# Shaping a nanobody against dephospho-CoA kinase

A tryptophan sat on a strand of the target, with a helix bearing phenylalanine, methionine and glutamate close by. Together they offered a binder an oily patch with charged edges. The target was dephospho-CoA kinase from Bacillota, the enzyme that completes coenzyme A synthesis, and the binder was a 113-residue nanobody.

Target sequence: MYVIGLTGCIASGKSTVSKMLKQKGIPVIDADQIAREIVEPGEPAYQDIVNEFGPRVVDADGQLNRKYLGDIIFSDPEMREKLNSFTHPRVQKKFEHHMQQLSPDDRIVIWDVPLLFETNMYKEVDEVWVVWVDERLQVERLMQRDGLTQPQAKLRAASQMPMVEKMKRADRLIDNRGSIEETEAIVAKYYKQVQSILKPTDNKI

Starting nanobody: DVQLQASGGGSVQAGGSLRLSCVASQNVDTFSSLGWYRQVPGSQRERVALIRSIFIEYAGSVEGRFTISRDNAKNSIYLQMNNLKPEDSAVYYCRAKLFSEYWGQGTQVTVSS

This is the structural model for those sequences.
Amino acid sequence: MYVIGLTGCIASGKSTVSKMLKQKGIPVIDADQIAREIVEPGEPAYQDIVNEFGPRVVDADGQLNRKYLGDIIFSDPEMREKLNSFTHPRVQKKFEHHMQQLSPDDRIVIWDVPLLFETNMYKEVDEVWVVWVDERLQVERLMQRDGLTQPQAKLRAASQMPMVEKMKRADRLIDNRGSIEETEAIVAKYYKQVQSILKPTDNKI
Amino acid sequence: DVQLQASGGGSVQAGGSLRLSCVASQNVDTFSSLGWYRQVPGSQRERVALIRSIFIEYAGSVEGRFTISRDNAKNSIYLQMNNLKPEDSAVYYCRAKLFSEYWGQGTQVTVSS
């Protein structure tokens, strides 16, 4: 299985590229979806969080109060590490499960991971694709999408690893400053190049 | 849980050959790395051979003599060991890893001078 790590900064348009890859019939494993699944009510990580942080982390609907939990761990590195100790193993286990559910005929899988570098997940992929835009376009999209002022959008953009740093570590860059057709052409070119690396032959190496 | 069953060890004279096999309970194609390691009593396990997707790596002491391979249809990895030396005597372990790490139970290789 050839693993492509797909990442990009907030408002870069990574979700658009992920959709293009899905439309090509390529399996995509969404790390954010997995992170939500493992903390649903009834999950082992949900119970560990409630036991450690108390019932105030649960809202009226029985869901985790993400804002309240976020406020606790933002200013307390020890509590953040404890939360990670409950969640990280379960994210990894669920991710392994999704990998094992892939068809034997699948040769390429996409790991759609916003925090690919920050979580060290890049160490387990074969190549990294970074979706990027310039800072001006990133800020503009945050203002339009989220209703933020320009200072708020700039602050939000600065909360992640700098886009320039992600781009330096990429094996392939997907320029998303142009039309959707231009981005799709780049994605199609890169996918064809990856297919040419893989032998069309049997399951032996 | 992934289970790995290693086999193919035994006793052989120096210069001989052995082929180790490791059968997984699940698809081996979904791991980021597959490998063979060896350990003599009182020492740390050392990496012998590794498959990382499309790349293969060998320890310098076995390069040119050992060949790692994979058969996805049989959920198996192999180690072909040629021109065996007494210093190759060890317990050999197969390993499969994505995030979690899984080990076979080991198979003894003994090379007589």
């Amino acid at each position: 299985m050839y693993v492509i790590g797909l990442t990009g900064c907030i408002a870069s348009g990574k979700s658009t590229v992920s959709k293009m890859l899905k439309q090509k019939g390529i399996p995509v494993i969404d790390a954010d979806q997995i992170a939500r699944e493992i903390v649903e009510p009834g999950e082992p990580a949900y119970q560990d969080i409630v036991n450690e942080f108390g019932p105030r982390v649960v809202d009226a609907d029985g869901q985790l109060n993400r804002k309240y939990l976020g406020d606790i761990i933002f200013s307390d590195p020890e509590m953040r590490e404890k939360l990670n100790s409950f969640t990280h193993p379960r994210v990894q286990k669920k991710f392994e499960h999704h990998m094992q559910q892939l068809s034997p005929d699948d040769r390429i899988v996409i790991w759609d991971v916003p925090l690919l570098f920050e979580t060290n997940m890049y160490k387990e992929v074969d190549e990294v694709w970074v979706v990027w835009v310039d800072e001006r376009l990133q800020v503009e999209r945050l203002m339009q999408r989220d209703g933020l002022t320009q200072p708020q959008a700039k602050l939000r953009a600065a909360s992640q690893m700098p886009m320039v740093e992600k781009m330096k570590r990429a094996d392939r860059l997907i320029d998303n400053r142009g039309s959707i057709e231009e981005t799709e052409a780049i994605v199609a070119k890169y996918y064809k190049q990856v297919q040419s690396i893989l032998k069309p032959t049997d399951n032996k190496i | 849980d992934v289970q790995l069953q290693a086999s193919g060890g035994g006793s052989v004279q120096a210069g001989g050959s052995l082929r180790l096999s490791c059968v997984a309970s699940q698809n081996v194609d979904t791991f980021s790395s597959l490998g063979w390691y060896r350990q003599v009593p009182g020492s740390q396990r050392e990496r012998v051979a590794l498959i990382r997707s499309i790349f293969i790596e060998y320890a310098g002491s076995v390069e040119g003599r050992f060949t790692i391979s994979r058969d996805n249809a049989k959920n198996s990895i192999y180690l072909q060991m040629n021109n065996l030396k007494p210093e190759d005597s060890a317990v050999y372990y197969c390993r499969a890893k994505l995030f979690s790490e899984y080990w076979g139970q080991g198979t003894q290789v003994t090379v007589s001078s």

All structures and all changes in binding described here were computed, and none was checked by experiment. Residues are numbered sequentially along each chain, without an antibody numbering scheme.

That tryptophan was W111, and the nanobody's CDR3 loop lay against it. CDR1 reached the target's N-terminus and Q100, while CDR2 and the framework approached its C-terminal end. A script chose the substitutions, making each variant from the working design, the best one up to that point.

## 1. T30F, F31N and F99N

In CDR1, T30 packed against target M99 and Q100 and hydrogen-bonded to Q100, which F31 only grazed. In CDR3, F99 nestled among target Q92, F95, E96, W111, M121 and E124.

Computed binding fell sharply, and no reliable pose emerged. Asparagine probably could not replace a phenyl ring in such oily surroundings, though the CDR1 substitutions may also have contributed.

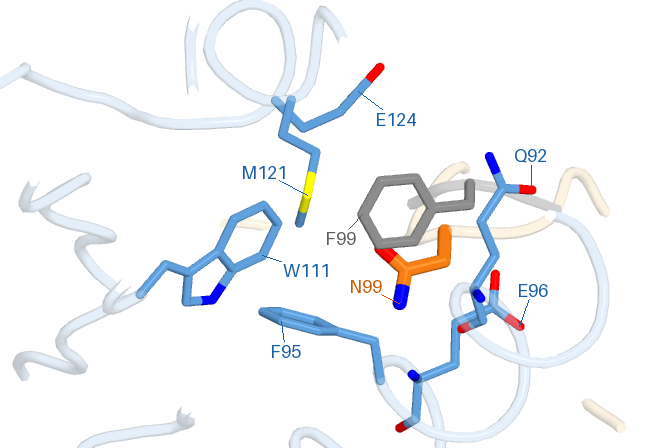
F99N overlaid on the earlier pose near target F95, W111 and M121, with the old side chain gray, the new one orange and target residues blue. Only one of the repeated predictions is pictured each time, with dashes for its possible hydrogen bonds; only those that persist from model to model count as bonds in the text.

## 2. D29M, S53D and S100K

Nanobody D29 held target M1 through packing and hydrogen bonds. S53 in CDR2 hydrogen-bonded to target D126, and S100 in CDR3 to target E96.

The calculation strongly disfavored this variant and could not place it with confidence. One plausible cause was repulsion between the new aspartate and target D126.

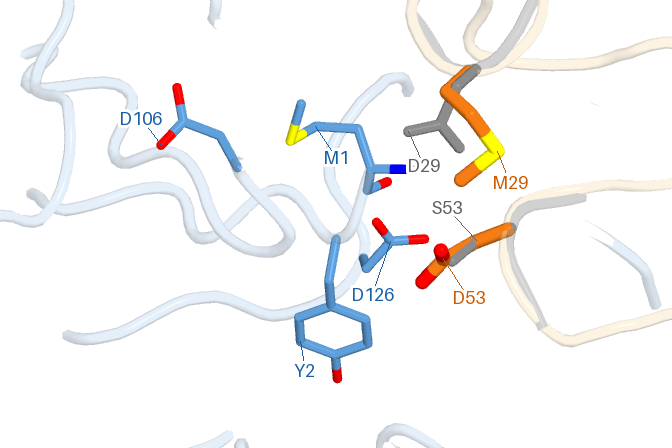
S53D and D29M overlaid on the earlier pose, with target M1, Y2, D106 and D126.

## 3. I56D and L98N

I56 in CDR2 merely brushed target I205, whereas L98 in CDR3 rested against target E96, M99 and W111.

Predicted binding was much weaker, with no dependable pose. Both substitutions made a hydrophobic side chain polar. L98N was the likelier culprit, since an amide is a poor partner for methionine and tryptophan.

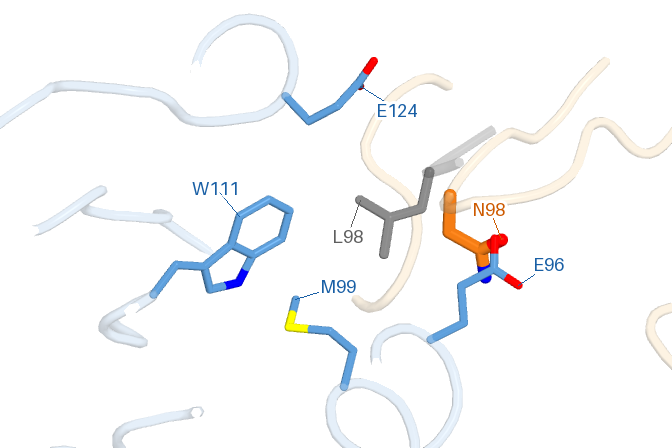
L98N overlaid on the earlier pose, with target E96, M99, W111 and E124.

## 4. Q26T, F99R and Y102S

Q26 in CDR1 leaned on target Q100, F99 filled the patch by target W111, and Y102 in CDR3 hydrogen-bonded to target K93.

This variant was expected to be a far weaker binder, and its position was uncertain. Despite the glutamates nearby, arginine may have been a poor match for the nonpolar surface that F99 had covered. The starting sequence remained the working design.

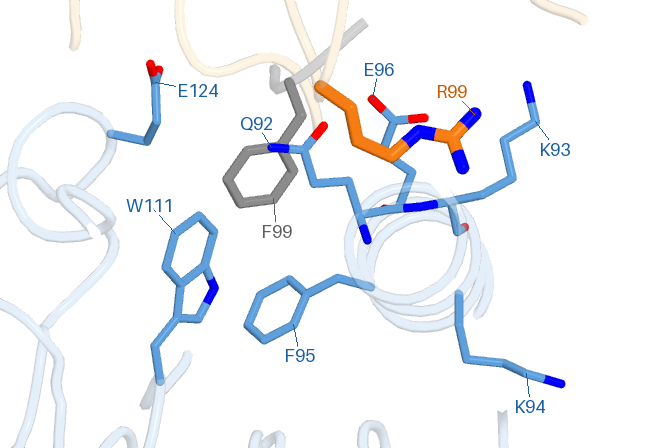
F99R overlaid on the earlier pose, with target F95, E96, W111 and E124.

## 5. D29Y and S32N

Both positions lay in CDR1. D29 contacted only target M1, while S32 touched and hydrogen-bonded to target E124.

Computed binding went up, and the pair entered the working design. Y29 kept the backbone pairing with M1, spread across target L102, S103 and P104, and hydrogen-bonded to the L102 backbone. N32 bonded to both the side chain and the backbone of E124.

Elsewhere, nanobody N27 gained a hydrogen bond to the target Q100 backbone, and framework D71 formed a salt bridge with target K204. Framework N72 moved its hydrogen bond from the backbone of target N203 to that of D202. A broad ring covering the loop and an amide with extra bonding options could both have helped, but their effects were not separated.

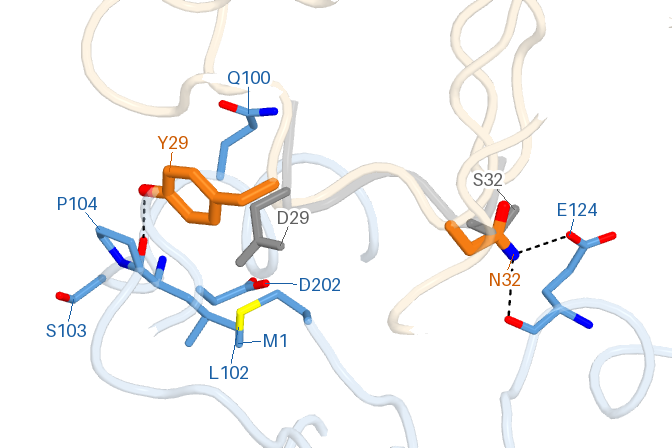
D29Y and S32N with target M1, L102, S103, P104 and E124.

## 6. R52K, F55K and S100A

R52 and F55 in CDR2 had no lasting contact with the target. S100 hydrogen-bonded to target E96 through both its backbone and its side chain.

The calculation favored this variant, so all three substitutions were carried forward. A100 retained the backbone bond, and nanobody Y102 gained a hydrogen bond to E96. Neither lysine engaged the target steadily. The serine hydroxyl appeared dispensable, but the contacts did not clearly explain the gain.

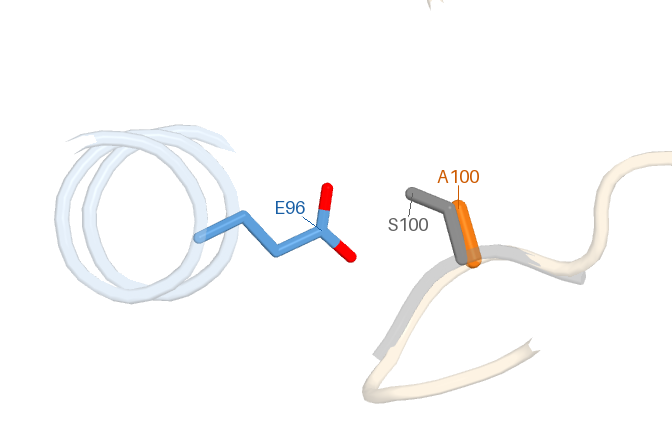
S100A beside target E96.

## 7. N32G and L98G

N32 hydrogen-bonded to target E124, and L98 lay against target E96, M99 and W111.

Predicted binding was far weaker. The glycines barely reached the target. Nanobody N27 also lost its bond to the target Q100 backbone, Y29 came away from target L102, and F99 stopped packing against target E96. Removing both side chains probably left gaps and loosened the loops.

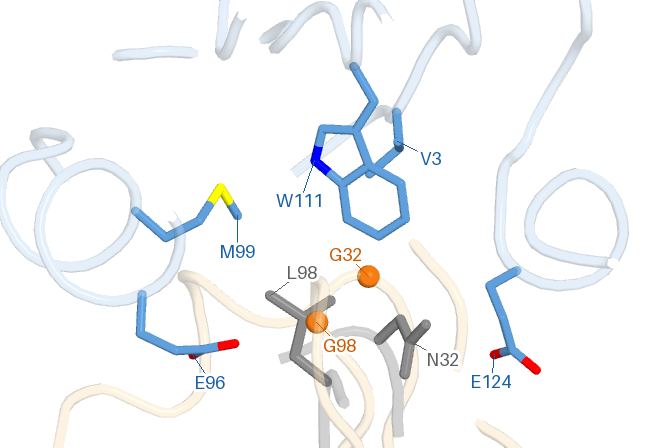
L98G and N32G with target V3, E96, M99, W111 and E124.

## 8. Q26L, F31H and I54F

Q26 rested on target Q100, and F31 skimmed the same residue. I54 in CDR2 packed against target Y2 and I197.

Computed binding went down. L26 and H31 made only glancing contact, while F54 traded I197 for target M1, L198 and D202. Nanobody N32 lost its bond to the target E124 side chain, and framework contacts with target K204 and D202 slipped. The larger ring may have nudged the nanobody out of position.

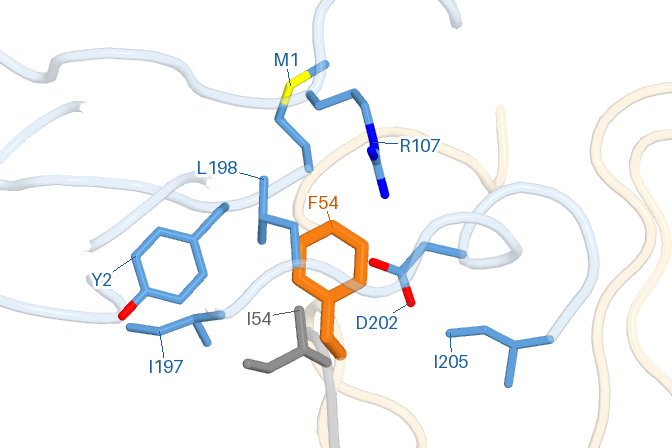
I54F with target M1, Y2, I197, L198 and D202.

## 9. Q26H and F99W

Q26 packed on target Q100. F99 occupied the W111 patch, with its backbone hydrogen-bonded to target E96.

The result was weaker predicted binding. H26 still lay on Q100, but W99 kept only target Q92, F95 and M121, and the backbones at nanobody positions 99 and 100 both let go of E96. The indole was probably too bulky to sit as the phenyl ring had.

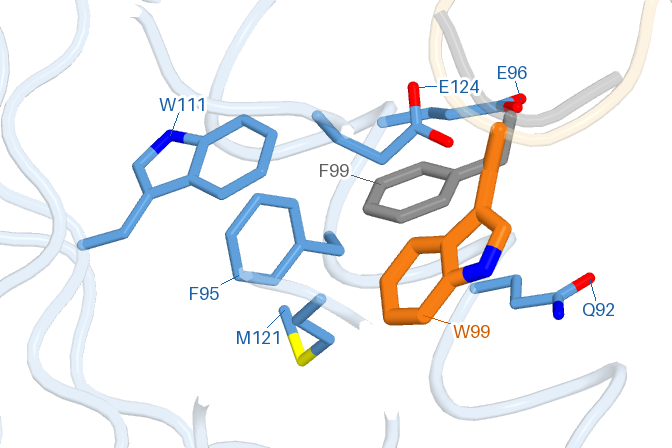
F99W with target Q92, F95, E96, W111 and M121.

## 10. Y29L, L98G and Y102R

Y29 covered target M1 and the loop from L102 to P104. L98 touched target E96, M99 and W111, and Y102 hydrogen-bonded to E96.

This combination was heavily disfavored by the calculation, which found no convincing pose. Shrinking side chains in both CDR1 and CDR3 likely removed too much packing.

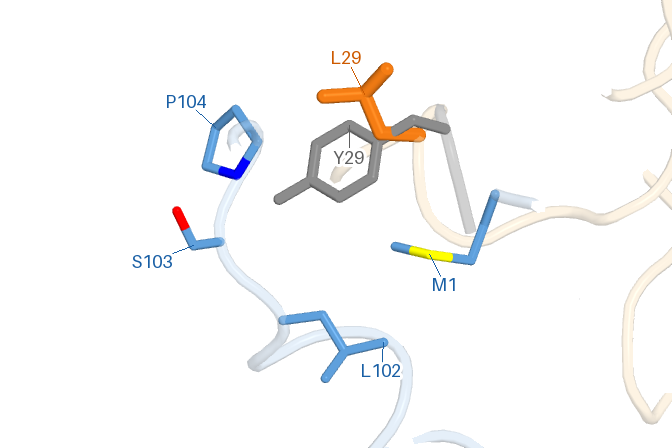
Y29L with target M1, L102, S103 and P104.

## 11. F99Y and A100L

F99 sat in the W111 patch, and its neighbor A100 contributed only a backbone hydrogen bond to target E96.

The variant was expected to be a weaker binder. Yet Y99 kept all of the phenylalanine's contacts, and L100 added packing on target Q92, K93 and E96. Nanobody N27 gained a hydrogen bond to target Q100, while N32 lost one to target E124. The contacts left the decline largely unexplained, though burying a hydroxyl or crowding the helix could have carried a cost.

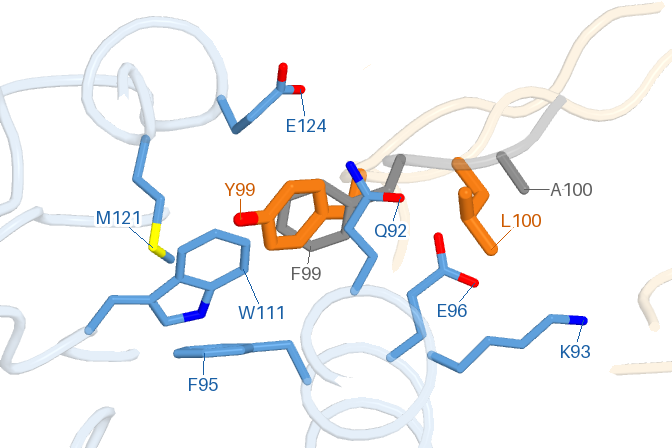
F99Y and A100L with target Q92, K93, F95, E96 and W111.

## 12. K97F and Y102K

In CDR3, K97 formed a salt bridge with target E124, and Y102 hydrogen-bonded to target E96.

Computed binding dropped steeply. F97 packed on target W111 and E124, and K102 made a salt bridge with E96, but nanobody F99 and A100 lost their backbone bonds to E96. The new contacts apparently could not make up for those bonds and the original charge pair.

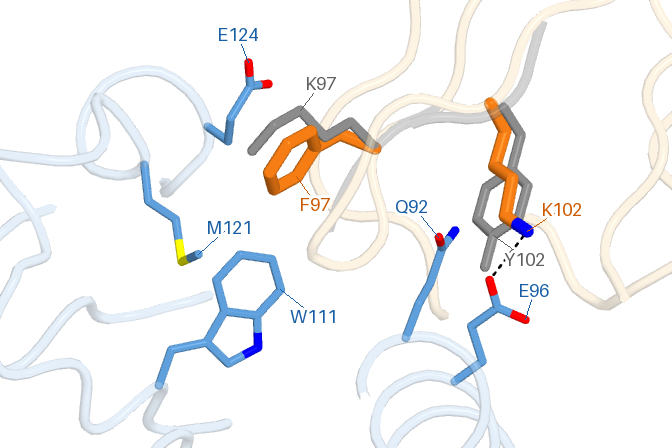
K97F and Y102K with target E96, W111 and E124, the old binder overlaid on the new pose.

## 13. N27S and F99S

N27 in CDR1 was hydrogen-bonded to target Q100, and F99 lay among target F95, W111 and M121.

Predicted binding was much weaker, and no trustworthy pose was found. A small, polar serine at 99 would presumably leave the patch unfilled, although N27S could have shared the blame.

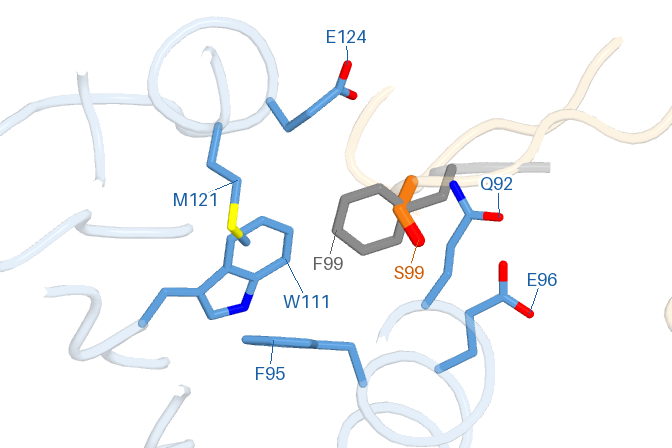
F99S with target F95, E96, W111 and M121.

## 14. Y29V, F99T and Y102K

Y29 lay across target M1 and the L102 loop, F99 covered the W111 patch, and Y102 bonded to target E96.

The calculation disfavored this variant by a wide margin and left its placement unresolved. Three aromatic rings went at once, and the short, branched valine and threonine probably could not span the same surfaces.

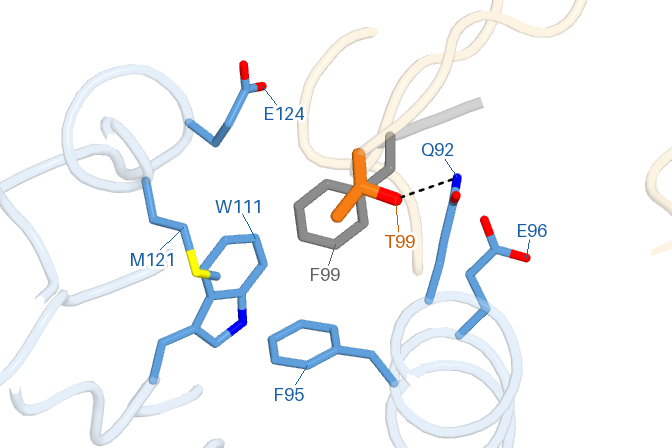
F99T with target F95, E96, W111 and M121.

## 15. Y29R, K97R and L98D

Y29 packed on target M1 and the L102 loop, K97 paired with target E124, and L98 rested by target M99 and W111.

Computed binding went down sharply, again without a credible pose. K97R preserved the charge, so L98D was a stronger suspect: it would bury an acid against nonpolar residues and beside target E96. Losing the ring at 29 may have added to the cost.

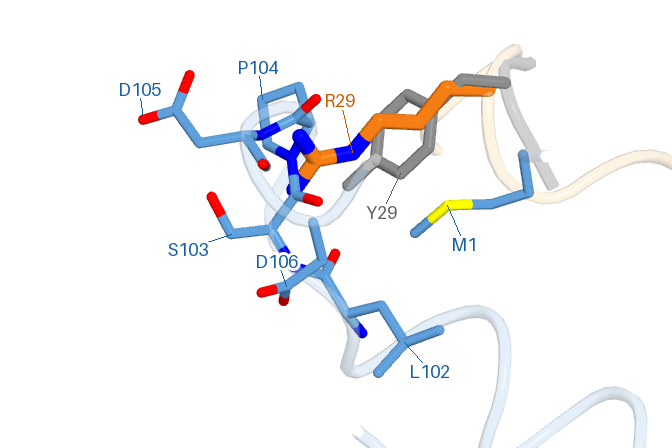
Y29R overlaid on the earlier pose, with target M1, L102, P104, D105 and D106.

## What this target wants from a binder

The best design was variant 6, carrying D29Y, S32N, R52K, F55K and S100A. Its predicted binding was far stronger than that of the starting nanobody, and its interface was modelled with confidence.

Final nanobody: DVQLQASGGGSVQAGGSLRLSCVASQNVYTFNSLGWYRQVPGSQRERVALIKSIKIEYAGSVEGRFTISRDNAKNSIYLQMNNLKPEDSAVYYCRAKLFAEYWGQGTQVTVSS

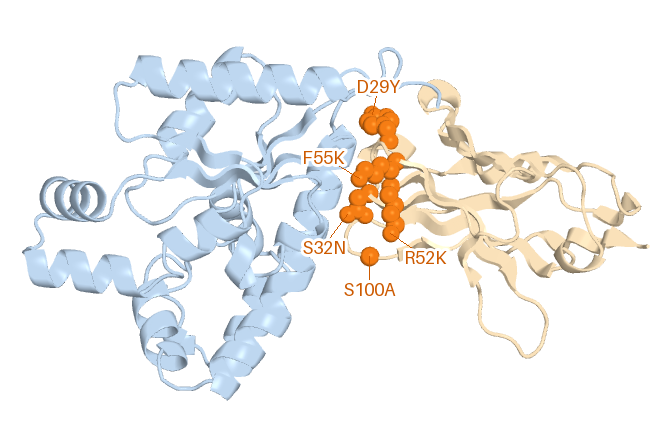
The final complex, with the target pale blue, the nanobody pale orange and the side chains that differ from the start as orange spheres.

The predictions favored a hydrophobic CDR3 tip, with L98 and F99 against target W111 and its neighbors. Every variant that replaced either residue had weaker predicted binding, even with tyrosine or tryptophan at 99, although other substitutions always came along. Around that tip, they favored K97 paired with target E124, a small residue at 100, and hydrogen bonds to target E96 from Y102 and the CDR3 backbone.

In CDR1, the calculations favored tyrosine at 29 across target M1 and the L102 loop, together with asparagine at 32 facing target E124. Nanobody Q26, N27 and T30 held target Q100. Further along, S53 bonded to target D126, I54 packed on target Y2 and I197, and framework residues 70 to 72 held the target's tail.

The predictions argued against polar, charged or tiny side chains at 98 and 99, an acid facing target D126, and added bulk at 54, 97 or 100. Extra contacts were not enough when existing hydrogen bonds to target E96 or E124 were lost.